# A nanobody against the helical face of an Hpt domain

A lysine stands out from one helix of the target, an Hpt domain-containing protein from Maridesulfovibrio sp., with acidic, basic and aromatic side chains of the starting nanobody gathered around it. All structures here are predicted, and every effect on binding is computed from them rather than measured.

Target sequence: MPVFSRIKVTVEPEIYELVPVFMESLSSELAIMANCAEDRDYELMREMLHSSKGAALTFGFTVYAAELEVLHQHTLDRAEDEIRIVLIKLRKLLDNCVFIPAS

Starting nanobody: QVQLQESGGGSVQAGGSLRLSCVASGSISSIYRMDWYRQAPGKQRELVAGIYSEGFIFYGDFVKGRFTISRDNAKNTVYLQMDSLKPEDTAVYYCAANVIGPSGTAYEYWGHGTQVTVSS

Co-folded model of the target and the binder:
Amino acid sequence: MPVFSRIKVTVEPEIYELVPVFMESLSSELAIMANCAEDRDYELMREMLHSSKGAALTFGFTVYAAELEVLHQHTLDRAEDEIRIVLIKLRKLLDNCVFIPAS
Amino acid sequence: QVQLQESGGGSVQAGGSLRLSCVASGSISSIYRMDWYRQAPGKQRELVAGIYSEGFIFYGDFVKGRFTISRDNAKNTVYLQMDSLKPEDTAVYYCAANVIGPSGTAYEYWGHGTQVTVSS
């Protein structure tokens, strides 16, 4: 079985203890965005994107924020297949990250 | 502003191997992720593998260890090593690059694709 590297995210020490709550929030919002894609509820999708991107940037999860911007562009274009693919990438990022407090 | 060129496709018998290459040129320092996708006629495009600039690698669920993505930064090239090929792997394989511009805008660039054909 190949060993895949985790994506390391550097976070400010003052908020490191909040990482579990932050991760639960991202996971919950990702589930909502997946439902929005199925229901074609693009208004709620954009609300969730905005919320998740703000949180991701606050915690230094810049690659997650970048993927949310890609998702936002595909939502504007109503590109359903591309939306589904980015949602898969977002899930994989959440499942394979580790947060490290900054020195 | 990023140009991608795939190569290495072709025909092979089931059980064989192929190595695809994707050479990136242009504004390559802004690339944060490169991916391989595939699309067979009449089917949805599906993610095969991706590699982030910091080295994180992910695969589509169907890969099951048969394919390996890798990168040579000196050549600005991403590879897809495909082993134990099956007829169901027959598809056009596309390279893609994702960049974030200065304003935070996301851009996605695609290659032209390379055909892989696996005969039984």

Numbering runs sequentially along each chain, not by an antibody scheme. The lysine is target Lys89. Each variant is built on the reference, meaning the best design so far.

## CDR2 and the target's N-terminal stretch

The paired Tyr52Trp and Gly55Gln change seems to hurt predicted binding badly. Binder Tyr52 lies against target Val63 and Leu93 and hydrogen-bonds to Glu67, while binder Gly55 grazes target Ser5. The variant cannot be placed reliably on the target, so crowding by either larger side chain is only a guess.

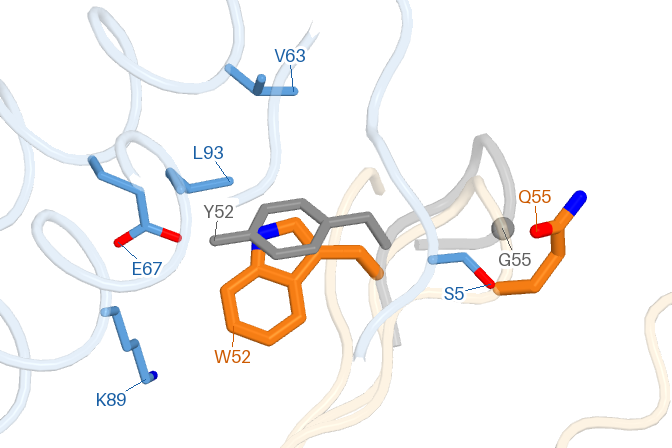
Tyr52Trp and Gly55Gln near target Ser5, Val63, Glu67 and Leu93, with old side chains gray, new ones orange and target residues blue. Throughout, dashed lines are the polar contacts of just the one model drawn; only those that persist from model to model count as bonds in the text.

For the Tyr59Asn variant, predicted affinity stays about level, and the reference stands. The tyrosine only brushes target Phe4 and Lys92, and asparagine finds no lasting partner. Binder Gln44 also loses a hydrogen bond to target Arg84, apparently at little cost.

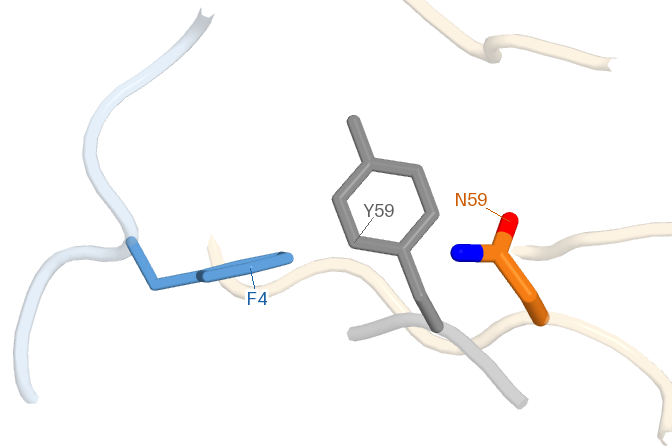
Tyr59Asn beside target Phe4.

## CDR1 and the charged centre

The Arg33Ile and Glu54Asn variant probably binds much less strongly, by the prediction. Binder Arg33 forms a salt bridge with target Glu67 but also presses against the like-charged Lys89; binder Glu54 just reaches target Val63. No dependable complex emerges, leaving the cause unresolved.

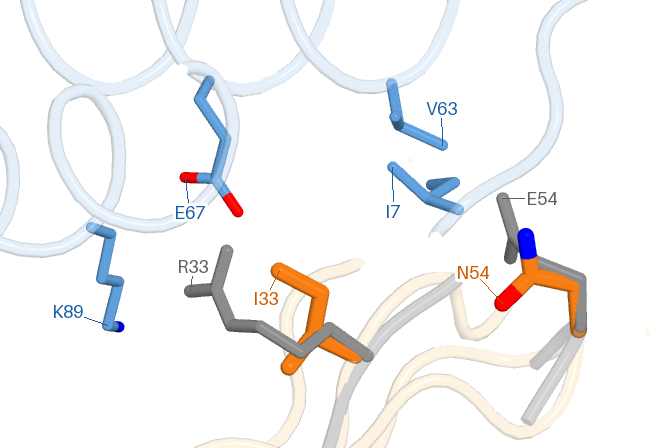
Arg33Ile and Glu54Asn laid onto the earlier pose, with target Ile7, Val63, Glu67 and Lys89.

Were the binder to take on Arg33Thr alone, the predicted result would be better binding, and this variant becomes the reference. Threonine scarcely reaches target Glu67 or Lys89. The salt bridge goes, as does the hydrogen bond from binder Tyr37 to that lysine, while binder Glu108 gains one to target His74. Relief of charge repulsion may contribute, but isoleucine removes the charge too, so the previous variant presumably suffers from something else.

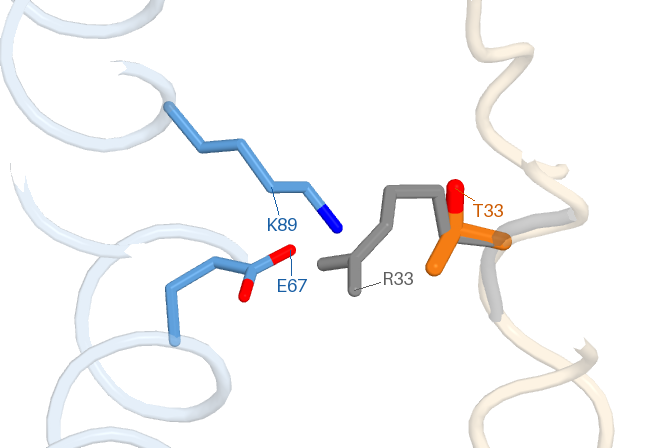
Arg33Thr with target Glu67 and Lys89.

Once Tyr32Thr and Gly104Val are introduced, binding is expected to decrease. The valine adds packing against target Lys53 and Glu69, but threonine loses the tyrosine's contact with target Ala66. The lost ring may outweigh the gain.

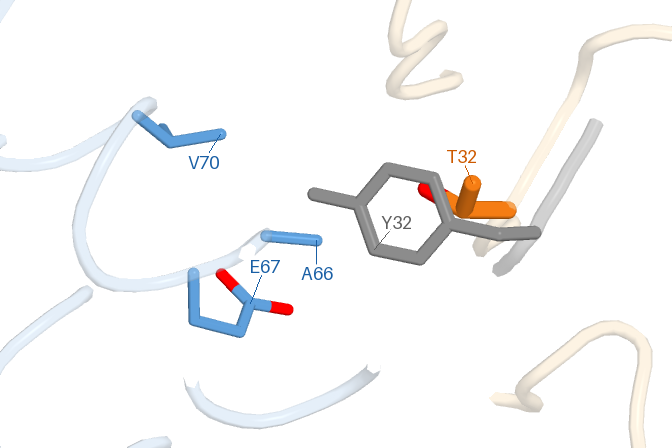
Tyr32Thr with target Ala66, Glu67 and Val70.

## The CDR2 and CDR3 flanks

The Phe56Tyr and Thr105Tyr change seems to help in the model, and both replacements are carried forward. Binder Tyr56 keeps the ring's seat on target Ser5, Ile7, Leu93 and Asn96, adding hydrogen bonds to Asn96 and the Lys92 backbone, as suits a partly polar rim. Binder Tyr105 rests on target Gln73, which also bonds to the backbone of binder Ala106. Neither replacement can be credited alone.

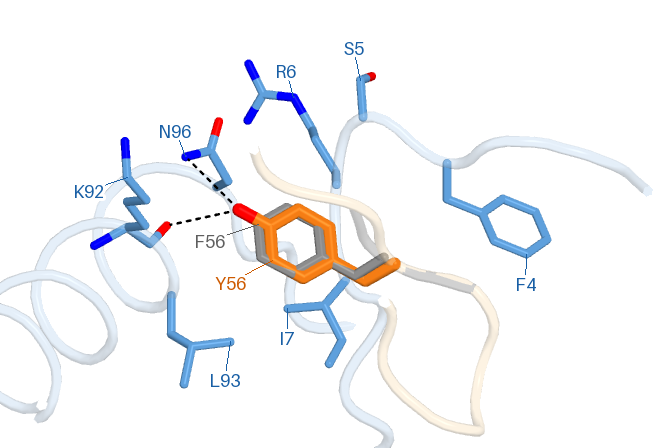
Phe56Tyr among target Ser5, Ile7, Lys92, Leu93 and Asn96.

For the Gly104His and Glu108Gln variant, computed affinity falls. The new histidine makes no consistent contact, and glutamine keeps the hydrogen bond to target His74, so the contacts do not explain the loss. Glycine's flexibility or glutamate's charge may matter.

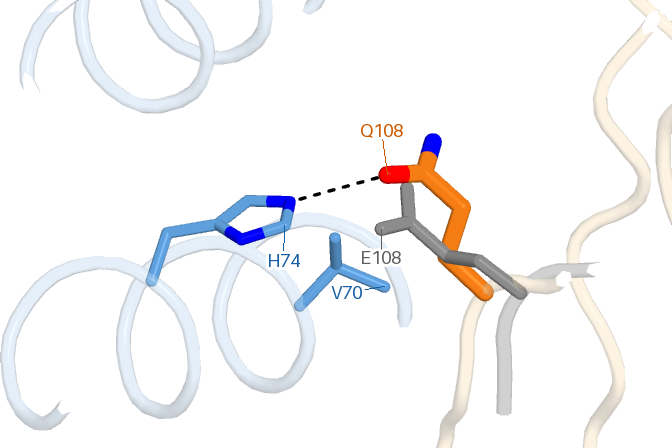
Glu108Gln with target Val70 and His74.

The Tyr32Ser and Tyr105His variant is predicted to bind far less strongly. Serine gives up the ring's packing on target Ala66 and Glu67, while histidine trades packing on target Gln73 for a hydrogen bond. New packing elsewhere apparently cannot compensate, and the bonds from binder Tyr56 to target Lys92 and from binder Ala106 to target Gln73 disappear.

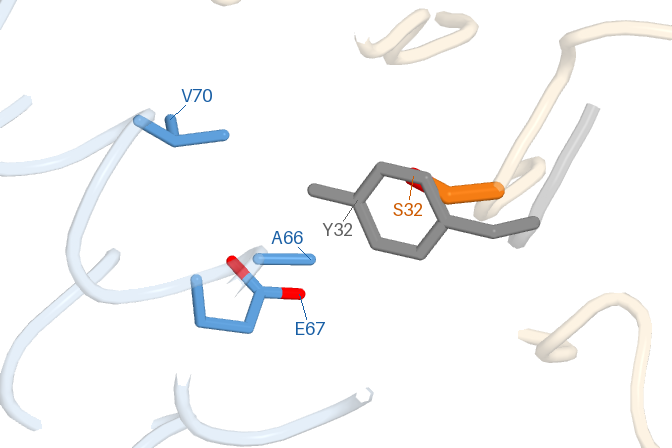
Tyr32Ser with target Ala66, Glu67 and Val70.

Were the binder to take on Phe58Gln, the result would be a large predicted loss of binding. The phenylalanine lies along target Lys89 and Lys92, whose long aliphatic stems suit a flat ring. With glutamine the binder shifts, bonding instead to target Arg6 and the Leu94 backbone, and binder Tyr52 leaves target Val63 and Leu93. The ring probably helps fix the nanobody's orientation.

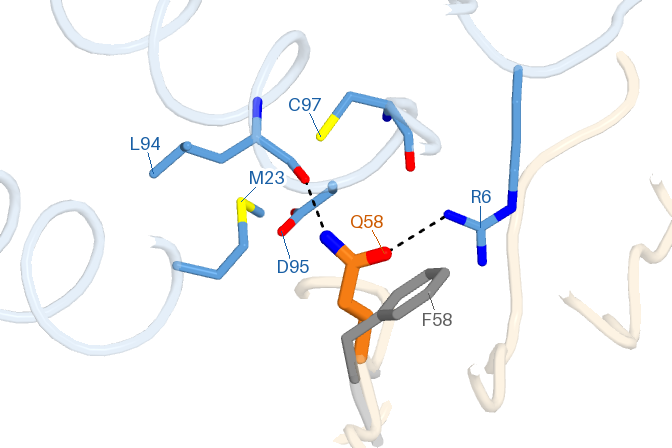
Phe58Gln, with the old binder laid onto the new pose, near target Arg6, Met23 and Leu94.

With Ile100Thr, binding is expected to decrease sharply. Isoleucine covers target Ala66 and Glu69, whereas the smaller, polar threonine hardly meets Ala66. Binder Tyr105 and Ala106 also lose their hold on target Gln73, suggesting that position 100 supports the rest of CDR3.

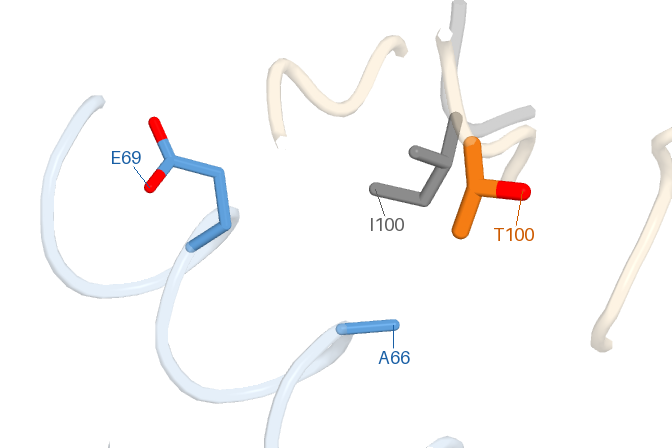
Ile100Thr with target Ala66 and Glu69.

## Across the two helices

The Asp35Tyr change seems to help predicted binding and joins the reference. A salt bridge to target Lys89 gives way to ring packing on Ile85 and Lys89, so covering this nonpolar surface may be worth more than pairing the charge from here. Binder Arg45 gains contact with target Asp81 and Glu82, and binder Tyr32 bonds to the target's Ala66 backbone. Some contacts lapse, including binder Tyr37 on target Ile85.

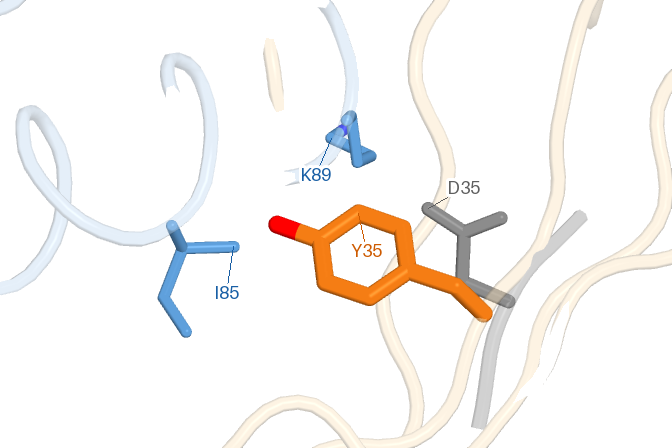
Asp35Tyr with target Ile85 and Lys89.

For the Tyr105His and Ala106Trp variant, modelled affinity falls steeply. Binder Tyr105 by now only skims target Glu69, and histidine loses even that. Tryptophan keeps alanine's contact with target Glu69 and adds Val70. These contacts leave the drop unexplained, though the bulky indole may strain the loop.

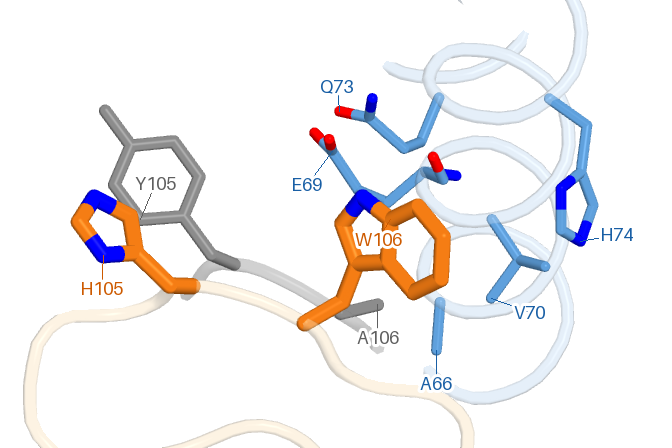
Ala106Trp and Tyr105His with target Ala66, Glu69, Val70, Gln73 and His74.

The Thr33Leu and Ile100Met variant probably binds more strongly, as modelled, and becomes the reference. Leucine, like threonine, stays at the fringe of target Glu67 and Lys89, while flexible methionine moves its position's packing from target Ala66 to Val63. Binder Tyr52 regains target Val63 but releases Glu67, and the backbone of binder Gly104 bonds to target Lys53. The gain belongs to the pair.

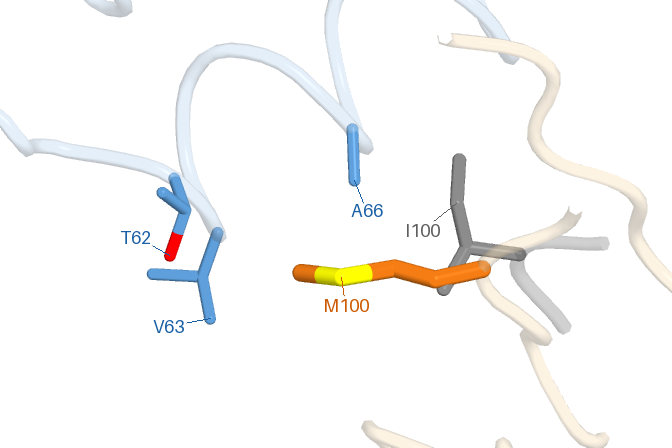
Ile100Met with target Thr62, Val63 and Ala66.

## Around target Val63, Ala66 and Glu67

Were the binder to take on Tyr52Phe and Ala106Asn, a large loss of binding would be expected. Phenylalanine keeps the packing on target Val63 and Leu93, and asparagine even adds a hydrogen bond to the target's Ala66 backbone. The losses lie elsewhere: binder Leu47, Gly104 and Glu108 let go of target Lys89, Lys53 and Val70, respectively. Either replacement could be responsible.

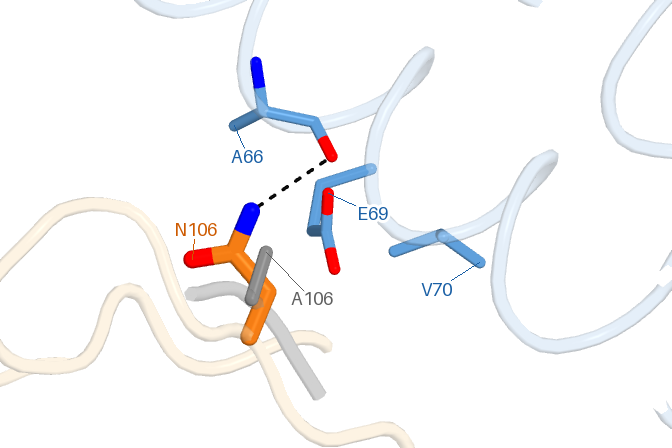
Ala106Asn with target Ala66, Glu69 and Val70.

Once Tyr32Leu is made, binding is expected to decrease greatly. The tyrosine spans target Ala66 and Glu67 and hydrogen-bonds to the latter; leucine merely brushes Ala66. Binder Tyr52 takes over the bond to that glutamate, but binder Gly104 loses target Lys53. Hydrophobicity alone seems insufficient here.

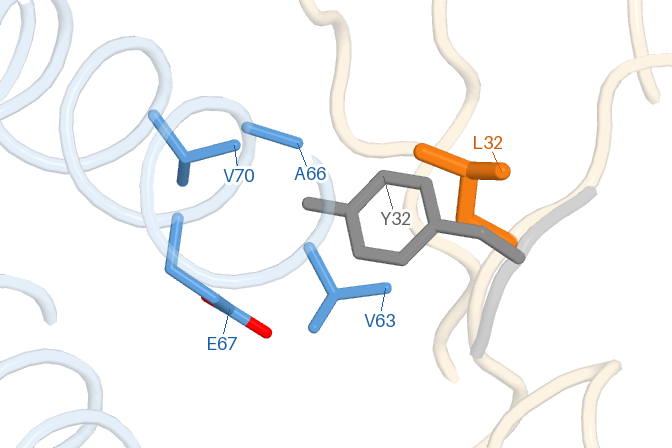
Tyr32Leu with target Val63, Ala66, Glu67 and Val70.

The Ile57Leu and Met100Arg change seems to do little to predicted binding and is not kept. Leucine turns a marginal contact into packing on target Val3 and a backbone hydrogen bond with Phe4. Arginine exchanges methionine's packing for glancing contacts with target Thr62, Val63 and Ala66. A gain and a loss may be cancelling.

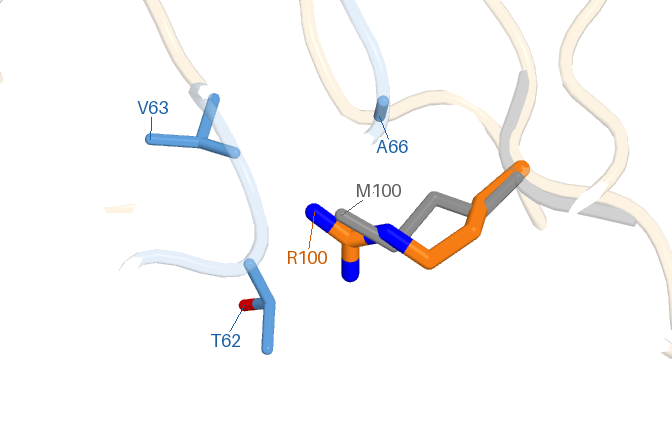
Met100Arg with target Thr62, Val63 and Ala66.

For the Tyr32Ile variant, predicted affinity falls far below that of the reference. Isoleucine still covers target Ala66 but loses Glu67, and binder Tyr52 and Gly104 respond as they do with leucine. This again suggests that tyrosine's reach and hydroxyl matter.

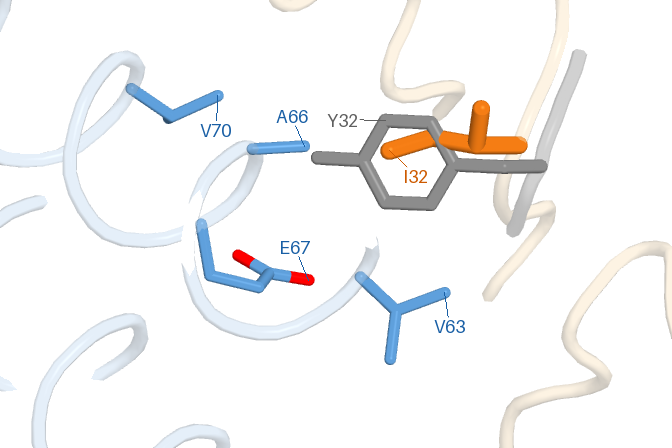
Tyr32Ile with target Val63, Ala66, Glu67 and Val70.

## The assembled interface

The best design carries Arg33Leu, Asp35Tyr, Phe56Tyr, Ile100Met and Thr105Tyr, and is predicted to bind far better than the start, with a confidently modelled interface.

Final nanobody: QVQLQESGGGSVQAGGSLRLSCVASGSISSIYLMYWYRQAPGKQRELVAGIYSEGYIFYGDFVKGRFTISRDNAKNTVYLQMDSLKPEDTAVYYCAANVMGPSGYAYEYWGHGTQVTVSS

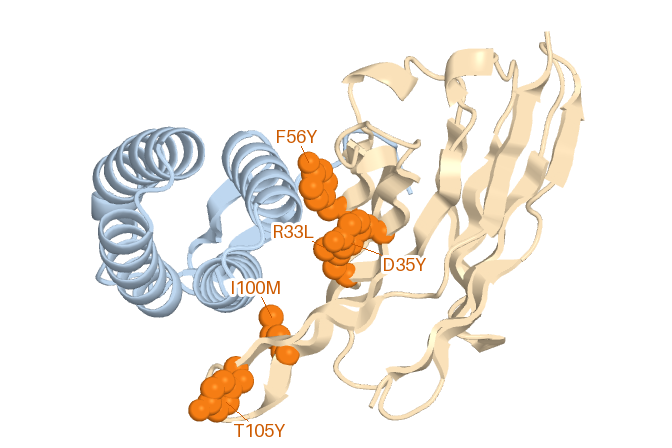
The whole final complex, target pale blue and binder pale orange, with side chains that differ from the start as orange spheres.

The predictions favor an interface carried by aromatic rings. Binder Tyr35 and Phe58, helped by Leu47, cover target Ile85, Lys89 and Lys92, while binder Glu108 pairs with target Lys89 and bonds to His74. Binder Tyr32 holds target Ala66 and Glu67, binder Tyr52 covers target Val63 and Leu93, and binder Tyr56 combines packing with hydrogen bonds at the rim.

They also favor an uncharged residue at binder position 33, though neutrality alone is no guarantee, and a sizeable side chain such as methionine at 100. The clearest things to avoid are aliphatic substitutes for Tyr32, glutamine for Phe58 and threonine at 100. Keeping binder Gly104 and Ala106 small also looks prudent, although that evidence comes only from paired replacements.